A binder to this site on the phosphocarrier protein HPr has to cover exposed aliphatic side chains on a largely helical surface, while also satisfying the arginine, glutamine and serine that sit among them. Burying hydrocarbon is favorable, but burying a polar group without a partner is costly. All structures and binding outcomes described here came from computation, not measurement.

The target sequence: MTAHETTALVPEGVGLHARPAALFVQKAAGFTSTIRLTCGDRTADGKSILGVLQLGASAGSQVTIQAEGGDAKEAAEQLADFIREIA

The starting nanobody: EVQLVESGGGVVQPGGSLRLSCAASGFTISSYIMYWYRQAAGIERELIASITIDGETEYVDSVKGRFTISRDNSENTMYLQMNSLRAEDTGLYYCATYPTIYGRDLEVWGQGTLVTVSS

A model of the two together, with the target as the first chain:
């Protein structure tokens, strides 16, 4: 079992709201690893659109991505990059 | 070229049922997560249901137990079965998805279909 964790800063002026959240979940669904997101004291399943929306990751927030599975490193790194590049 | 078209909206009494359809062209719906949104007057669109590539479904609490999302891959069409409709369900219903076509990430919405629940 492989685990990987990384942190991403949500860019200023945007947040993990409806459209970015949907795109994030679509990307997350392409990995076999389980994905957990943490923002402050909130956590969510990274493959759940409702979970990601409720996470409340606003501009300037730090989001921790924890992936577990065969593609954990790729998942954590690519999902972190997605968050960093939200426009 | 790439298109979603909703249909099946109408006027129903409280407690009634409707089935909405979302027909896709230009891409294969089974390759992407598909979404239903609704928009009541004066309010932003809200996500109400989703179905994953694997067929797993999620619903917001306000529709859970009353609405069922499904798809027919042979017809390239997604459905929303709405039961036990309430006045609060009145609104414009959209389907949406975010496909990747020839290396481009797209945002695709239908035009919406109107559901009116009134006595």

Numbering is sequential along each chain, and target residues are marked as HPr's. In the starting model, the nanobody's Tyr35 and Leu47 met HPr Ile49, Glu58 engaged the segment around HPr Ser48, and Tyr98 and Glu107 lay along the helix bearing HPr Arg19. Each candidate was built from and compared with the parent, the best design up to that point.

Glu58Tyr replaced a CDR2 glutamate that hydrogen-bonded to HPr Ser48 and the backbone of HPr Ile49, and rested against HPr Leu50. It was predicted to weaken binding. No reliable model of the complex emerged, but a bulky phenol probably could not reproduce the carboxylate's hydrogen bonds.

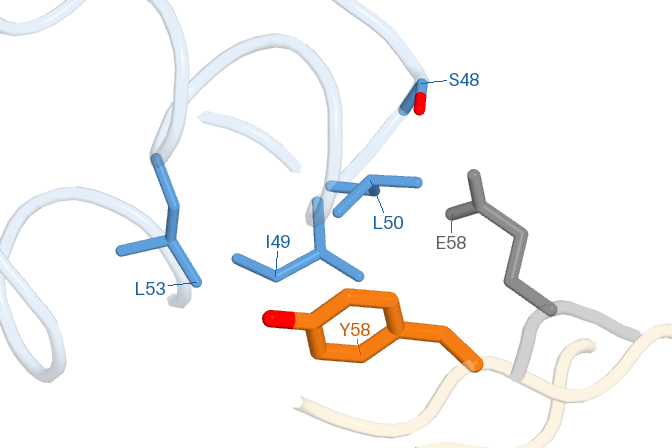
Glu58Tyr, with the old side chain gray, the new one orange, and HPr Ser48, Ile49, Leu50 and Leu53 blue. Only one of the repeated predictions is pictured each time, with dashes for its possible hydrogen bonds; the discussion ignores those that don't recur across predictions.

Ser50Arg changed a CDR2 serine that only grazed HPr Ile49. Predicted binding weakened, and the nanobody could not be placed with confidence. A long, charged side chain may have fitted poorly beside that hydrophobic residue.

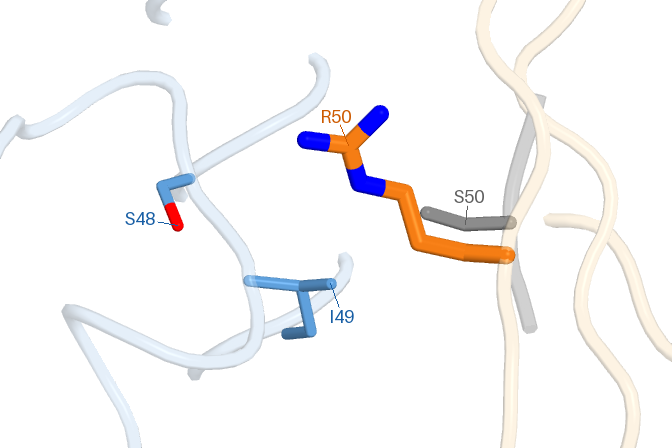
Ser50Arg beside HPr Ser48 and Ile49.

Glu107Asp shortened the CDR3 residue that formed a salt bridge with HPr Arg19. The mutation left predicted binding about the same, and the parent stayed. Keeping the charge may have been enough, though the model was too uncertain to show whether the bridge survived.

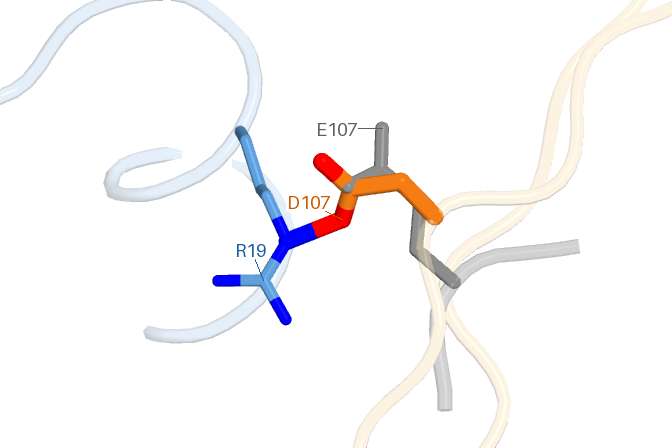
Glu107Asp with HPr Arg19.

Tyr102Gly removed a CDR3 ring that had no consistent contact with the target. This was predicted to strengthen binding, and the candidate became the parent. Gly102 made no lasting contact either, but the backbones of Ser31 and Ile33 gained hydrogen bonds to HPr Gln26, and Asp105 reached HPr Leu23. A smaller, more flexible loop residue perhaps let the nanobody settle differently against the helix.

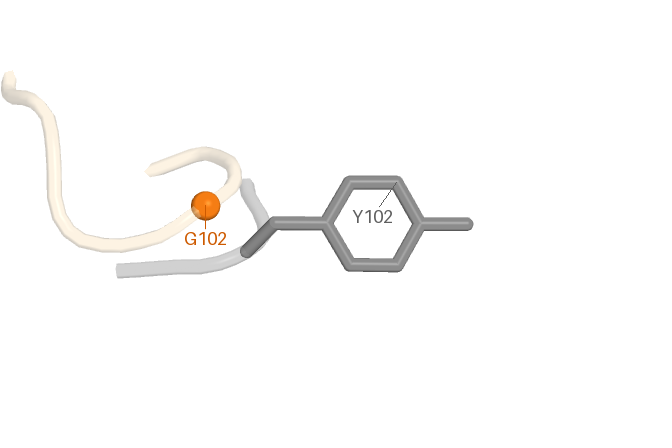
Tyr102Gly, with no HPr residue near enough to draw.

Glu56Ser+Leu106Val altered one residue in CDR2 and one in CDR3, neither in regular contact with HPr. Together they strengthened predicted binding, and both were carried forward. The new side chains also stayed off the interface, so the contacts did not explain the gain, and neither mutation could be credited alone.

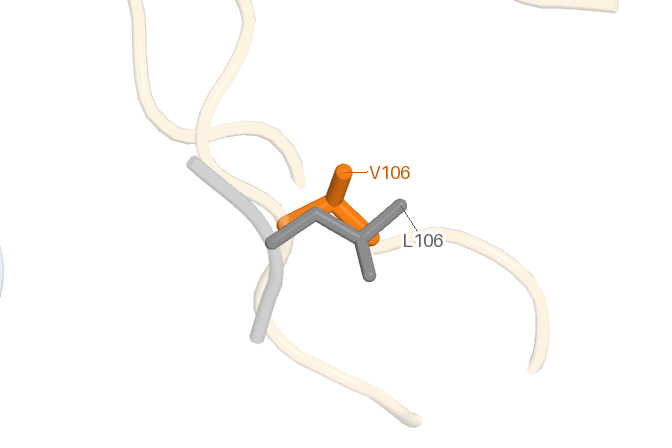
Leu106Val, with no HPr residue within drawing range.

Tyr98Val+Asp105Phe changed two CDR3 residues that lay against HPr Leu23, the tyrosine also covering HPr Ala22. The pair was predicted to weaken binding greatly and gave no dependable structure. Losing one ring, adding the other, or both could have disturbed the fit along the helix.

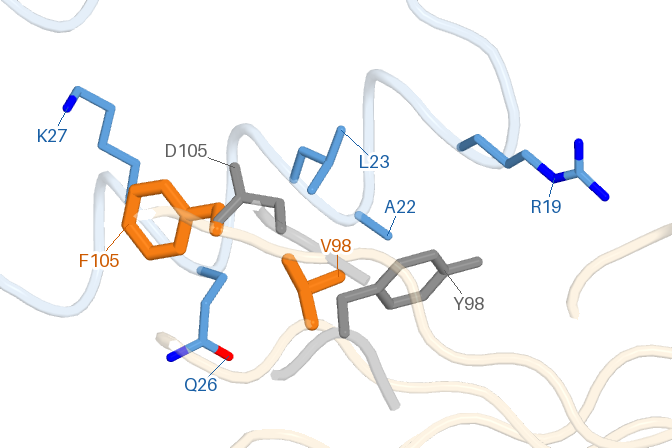
Tyr98Val+Asp105Phe with HPr Arg19, Ala22, Leu23, Gln26 and Lys27.

Ile33Asn put an amide in CDR1, where isoleucine touched HPr Val25 and bonded through its backbone to HPr Gln26. Binding was predicted to weaken. Asn33 only brushed those two residues and Ser31 lost its hydrogen bond to HPr Gln26, although Tyr98 picked up HPr Arg19. The hydrophobic contact probably helped hold the CDR1 backbone in position.

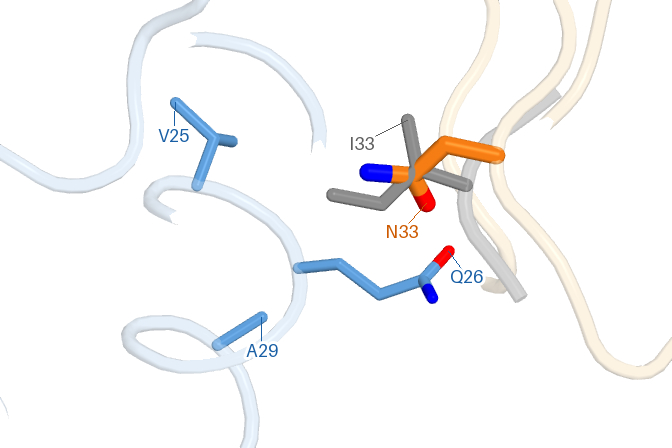
Ile33Asn facing HPr Val25, Gln26 and Ala29.

Thr52Asn put an amide in CDR2, where threonine had no persistent partner on the target. It was predicted to strengthen binding and was kept. Asn52 hydrogen-bonded to the backbone of HPr Lys47, and Tyr98 gained contact with HPr Arg19. The longer side chain apparently reached a main-chain group that threonine could not.

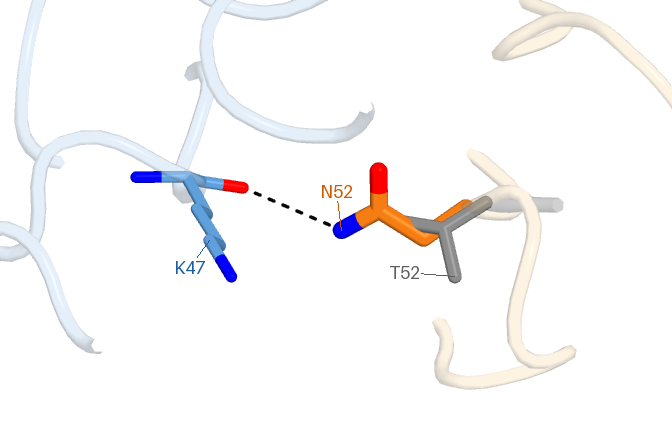
Thr52Asn beside HPr Lys47.

Asp105Glu added a methylene to the CDR3 acid resting on HPr Leu23. The result was weaker predicted binding. Glu105 touched the same leucine, so the contacts offered no explanation; with charge conserved, the extra length or flexibility may have been the cost.

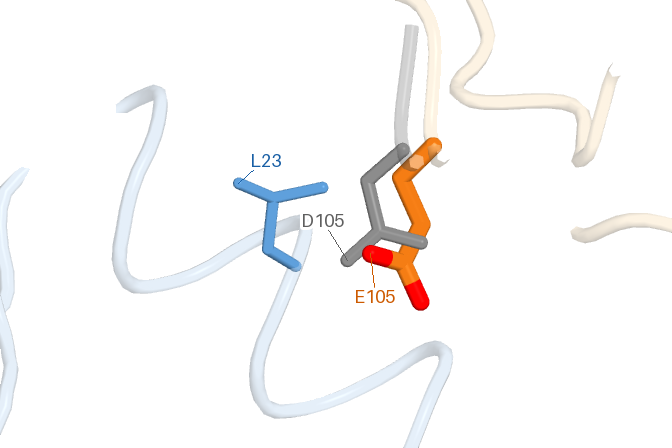
Asp105Glu next to HPr Leu23.

Ile33Ser trimmed the CDR1 isoleucine, which by then lay against both HPr Val25 and Gln26 and retained its backbone bond to the latter. Predicted binding weakened sharply. Ser33 scarcely reached HPr Gln26, Tyr32 lost contact with that residue, and Asn52 lost its bond to HPr Lys47, while Leu47 gained contact with HPr Leu53. As with asparagine, a polar replacement seemed to remove a hydrophobic support for other contacts.

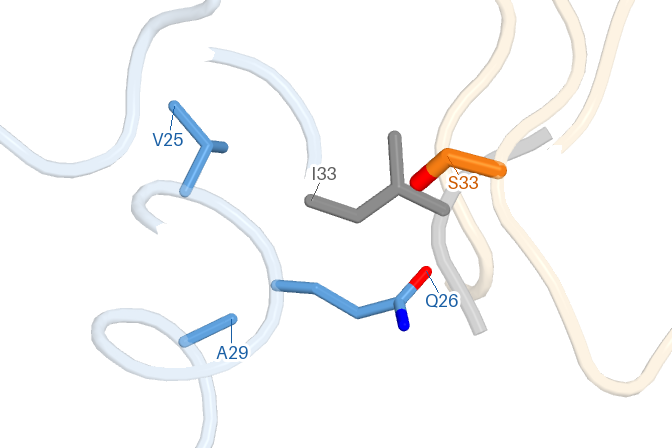
Ile33Ser facing HPr Val25, Gln26 and Ala29.

Ile29Phe enlarged a CDR1 residue that did not consistently touch HPr. The mutation was predicted to strengthen binding and passed into the parent. Phe29 formed no stable target contact either. Phenylalanine commonly anchors CDR1 against the domain's core, so better loop support was plausible, but the interface contacts gave no evidence for it.

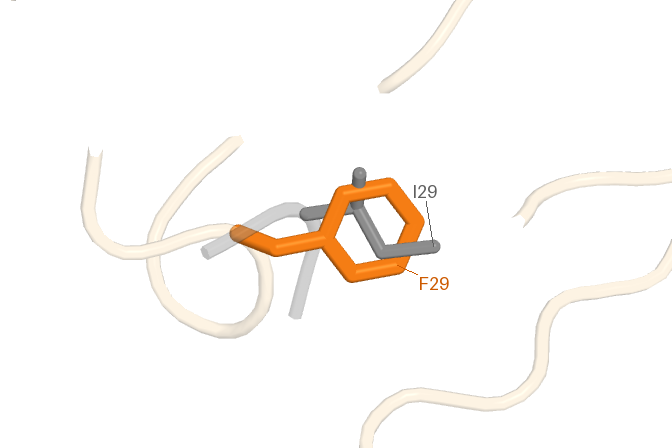
Ile29Phe, with no HPr residue close enough to appear.

Glu58Thr+Tyr98Trp replaced both the glutamate bonded to HPr Ser48 and Ile49 and the tyrosine covering HPr Ala22 and Leu23. A large weakening of binding was predicted, with no trustworthy placement of the nanobody. Threonine may have been too short or tryptophan too bulky, but their effects could not be separated.

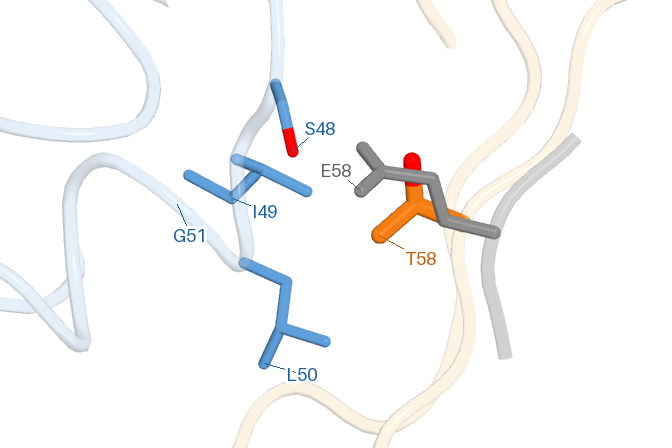
Glu58Thr with HPr Ser48, Ile49, Leu50 and Gly51.

Ile53Tyr introduced a ring where a CDR2 isoleucine leaned on HPr Ala29. It was predicted to weaken binding severely. Tyr53 kept that contact and added a hydrogen bond to the alanine's backbone, but the bond from Asn52 to HPr Lys47 disappeared. Accommodating the ring may have displaced its neighbor, at a cost the new bond did not repay.

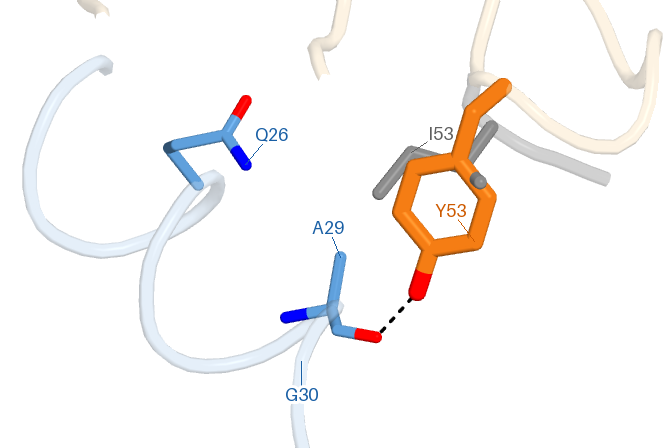
Ile53Tyr near HPr Gln26, Ala29 and Gly30.

Glu58Ile+Tyr98Lys exchanged the carboxylate at HPr Ser48 and Ile49 for a hydrocarbon, and the ring over HPr Ala22 and Leu23 for a cation. Predicted binding was far weaker, and the geometry of the complex was uncertain. Either change could have been responsible, since isoleucine's side chain cannot hydrogen-bond and lysine brings charge to a nonpolar patch.

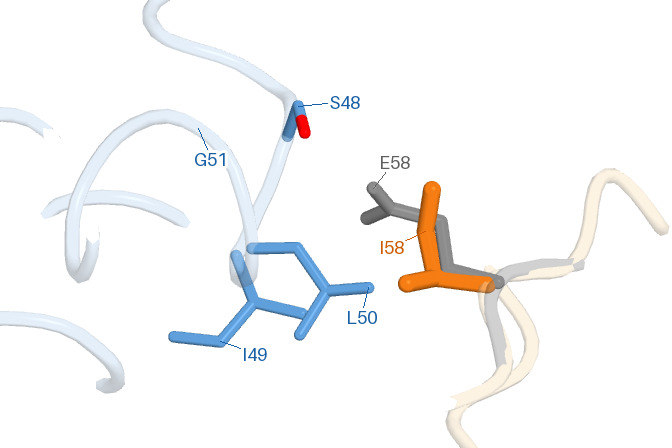
Glu58Ile laid onto the parent's pose, with HPr Ser48, Ile49, Leu50 and Gly51.

Glu58Asp kept the charge but shortened the side chain that bonded to HPr Ser48 and the HPr Ile49 backbone. This was predicted to weaken binding greatly. Asp58 still bonded to HPr Ser48 and touched HPr Leu50, but the backbone hydrogen bond was gone. The position appeared to need glutamate's reach, which charge alone could not replace.

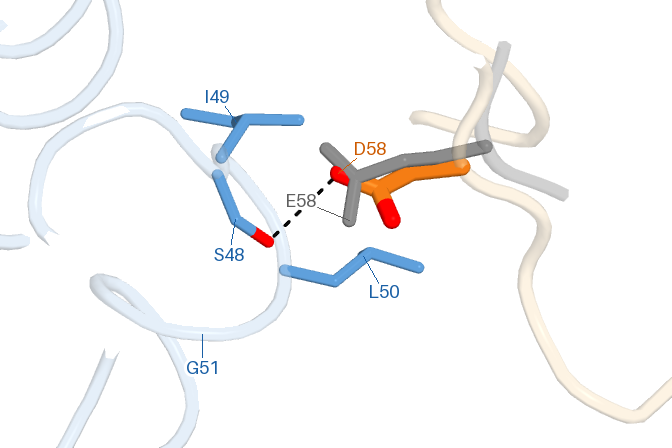
Glu58Asp with HPr Ser48, Ile49, Leu50 and Gly51.

Asp105Leu placed a hydrophobic side chain where aspartate met HPr Leu23. Binding was predicted to be much weaker. Leu105 maintained the contact, leaving the loss without an obvious cause. Taken with Asp105Glu, it suggested a preference for a short acid, perhaps to maintain the shape of CDR3.

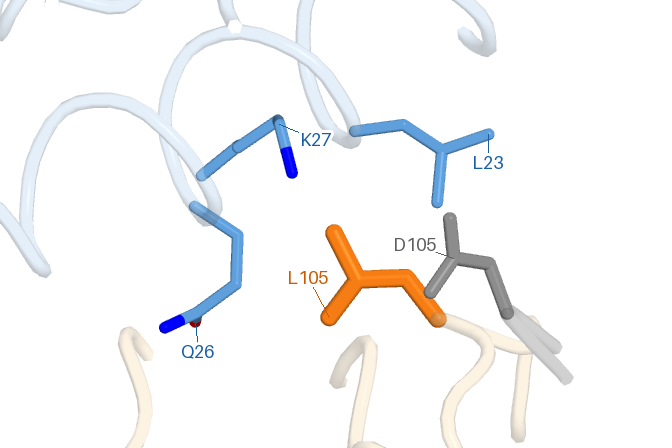
Asp105Leu near HPr Leu23, Gln26 and Lys27.

The best design carried Ile29Phe+Thr52Asn+Glu56Ser+Tyr102Gly+Leu106Val. It was predicted to bind far more strongly than the starting nanobody, and its interface was modelled with confidence.

Its sequence: EVQLVESGGGVVQPGGSLRLSCAASGFTFSSYIMYWYRQAAGIERELIASINIDGSTEYVDSVKGRFTISRDNSENTMYLQMNSLRAEDTGLYYCATYPTIGGRDVEVWGQGTLVTVSS

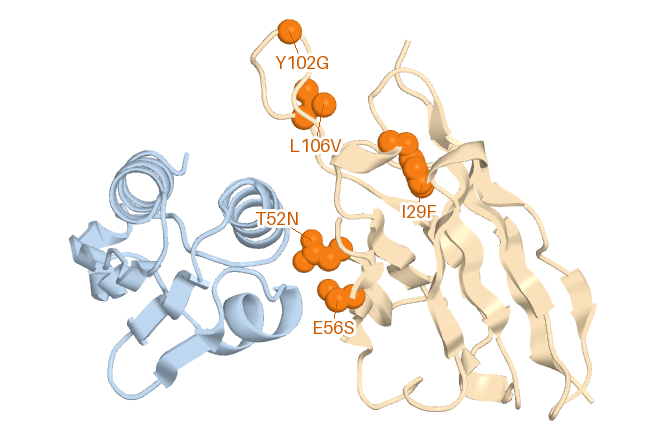
The whole final complex, with HPr pale blue, the nanobody pale orange, and side chains that differ from the start as orange spheres.

The predictions favored a binder that met the backbone around HPr Lys47 to Ile49 with polar side chains of suitable length: asparagine at 52 and glutamate at 58. They also favored hydrophobic Ile33 against HPr Val25, with the CDR1 backbone bonded to HPr Gln26, along with aliphatic Ile53 at HPr Ala29 and short, acidic Asp105 beside HPr Leu23. Tyr35 and Leu47 covered HPr Ile49 but were never varied, and Tyr98 covered HPr Ala22 and Leu23 but was changed only in pairs. Either acid served at 107, which faced HPr Arg19 in the parent.

The changes to avoid, by these predictions, were polar residues at 33, arginine at 50, tyrosine at 53, and even conservative replacements at 58 or 105. Of the retained mutations, only Thr52Asn made a steady contact with HPr, which suggested that the loop residues supporting the interface deserved as much attention as those within it.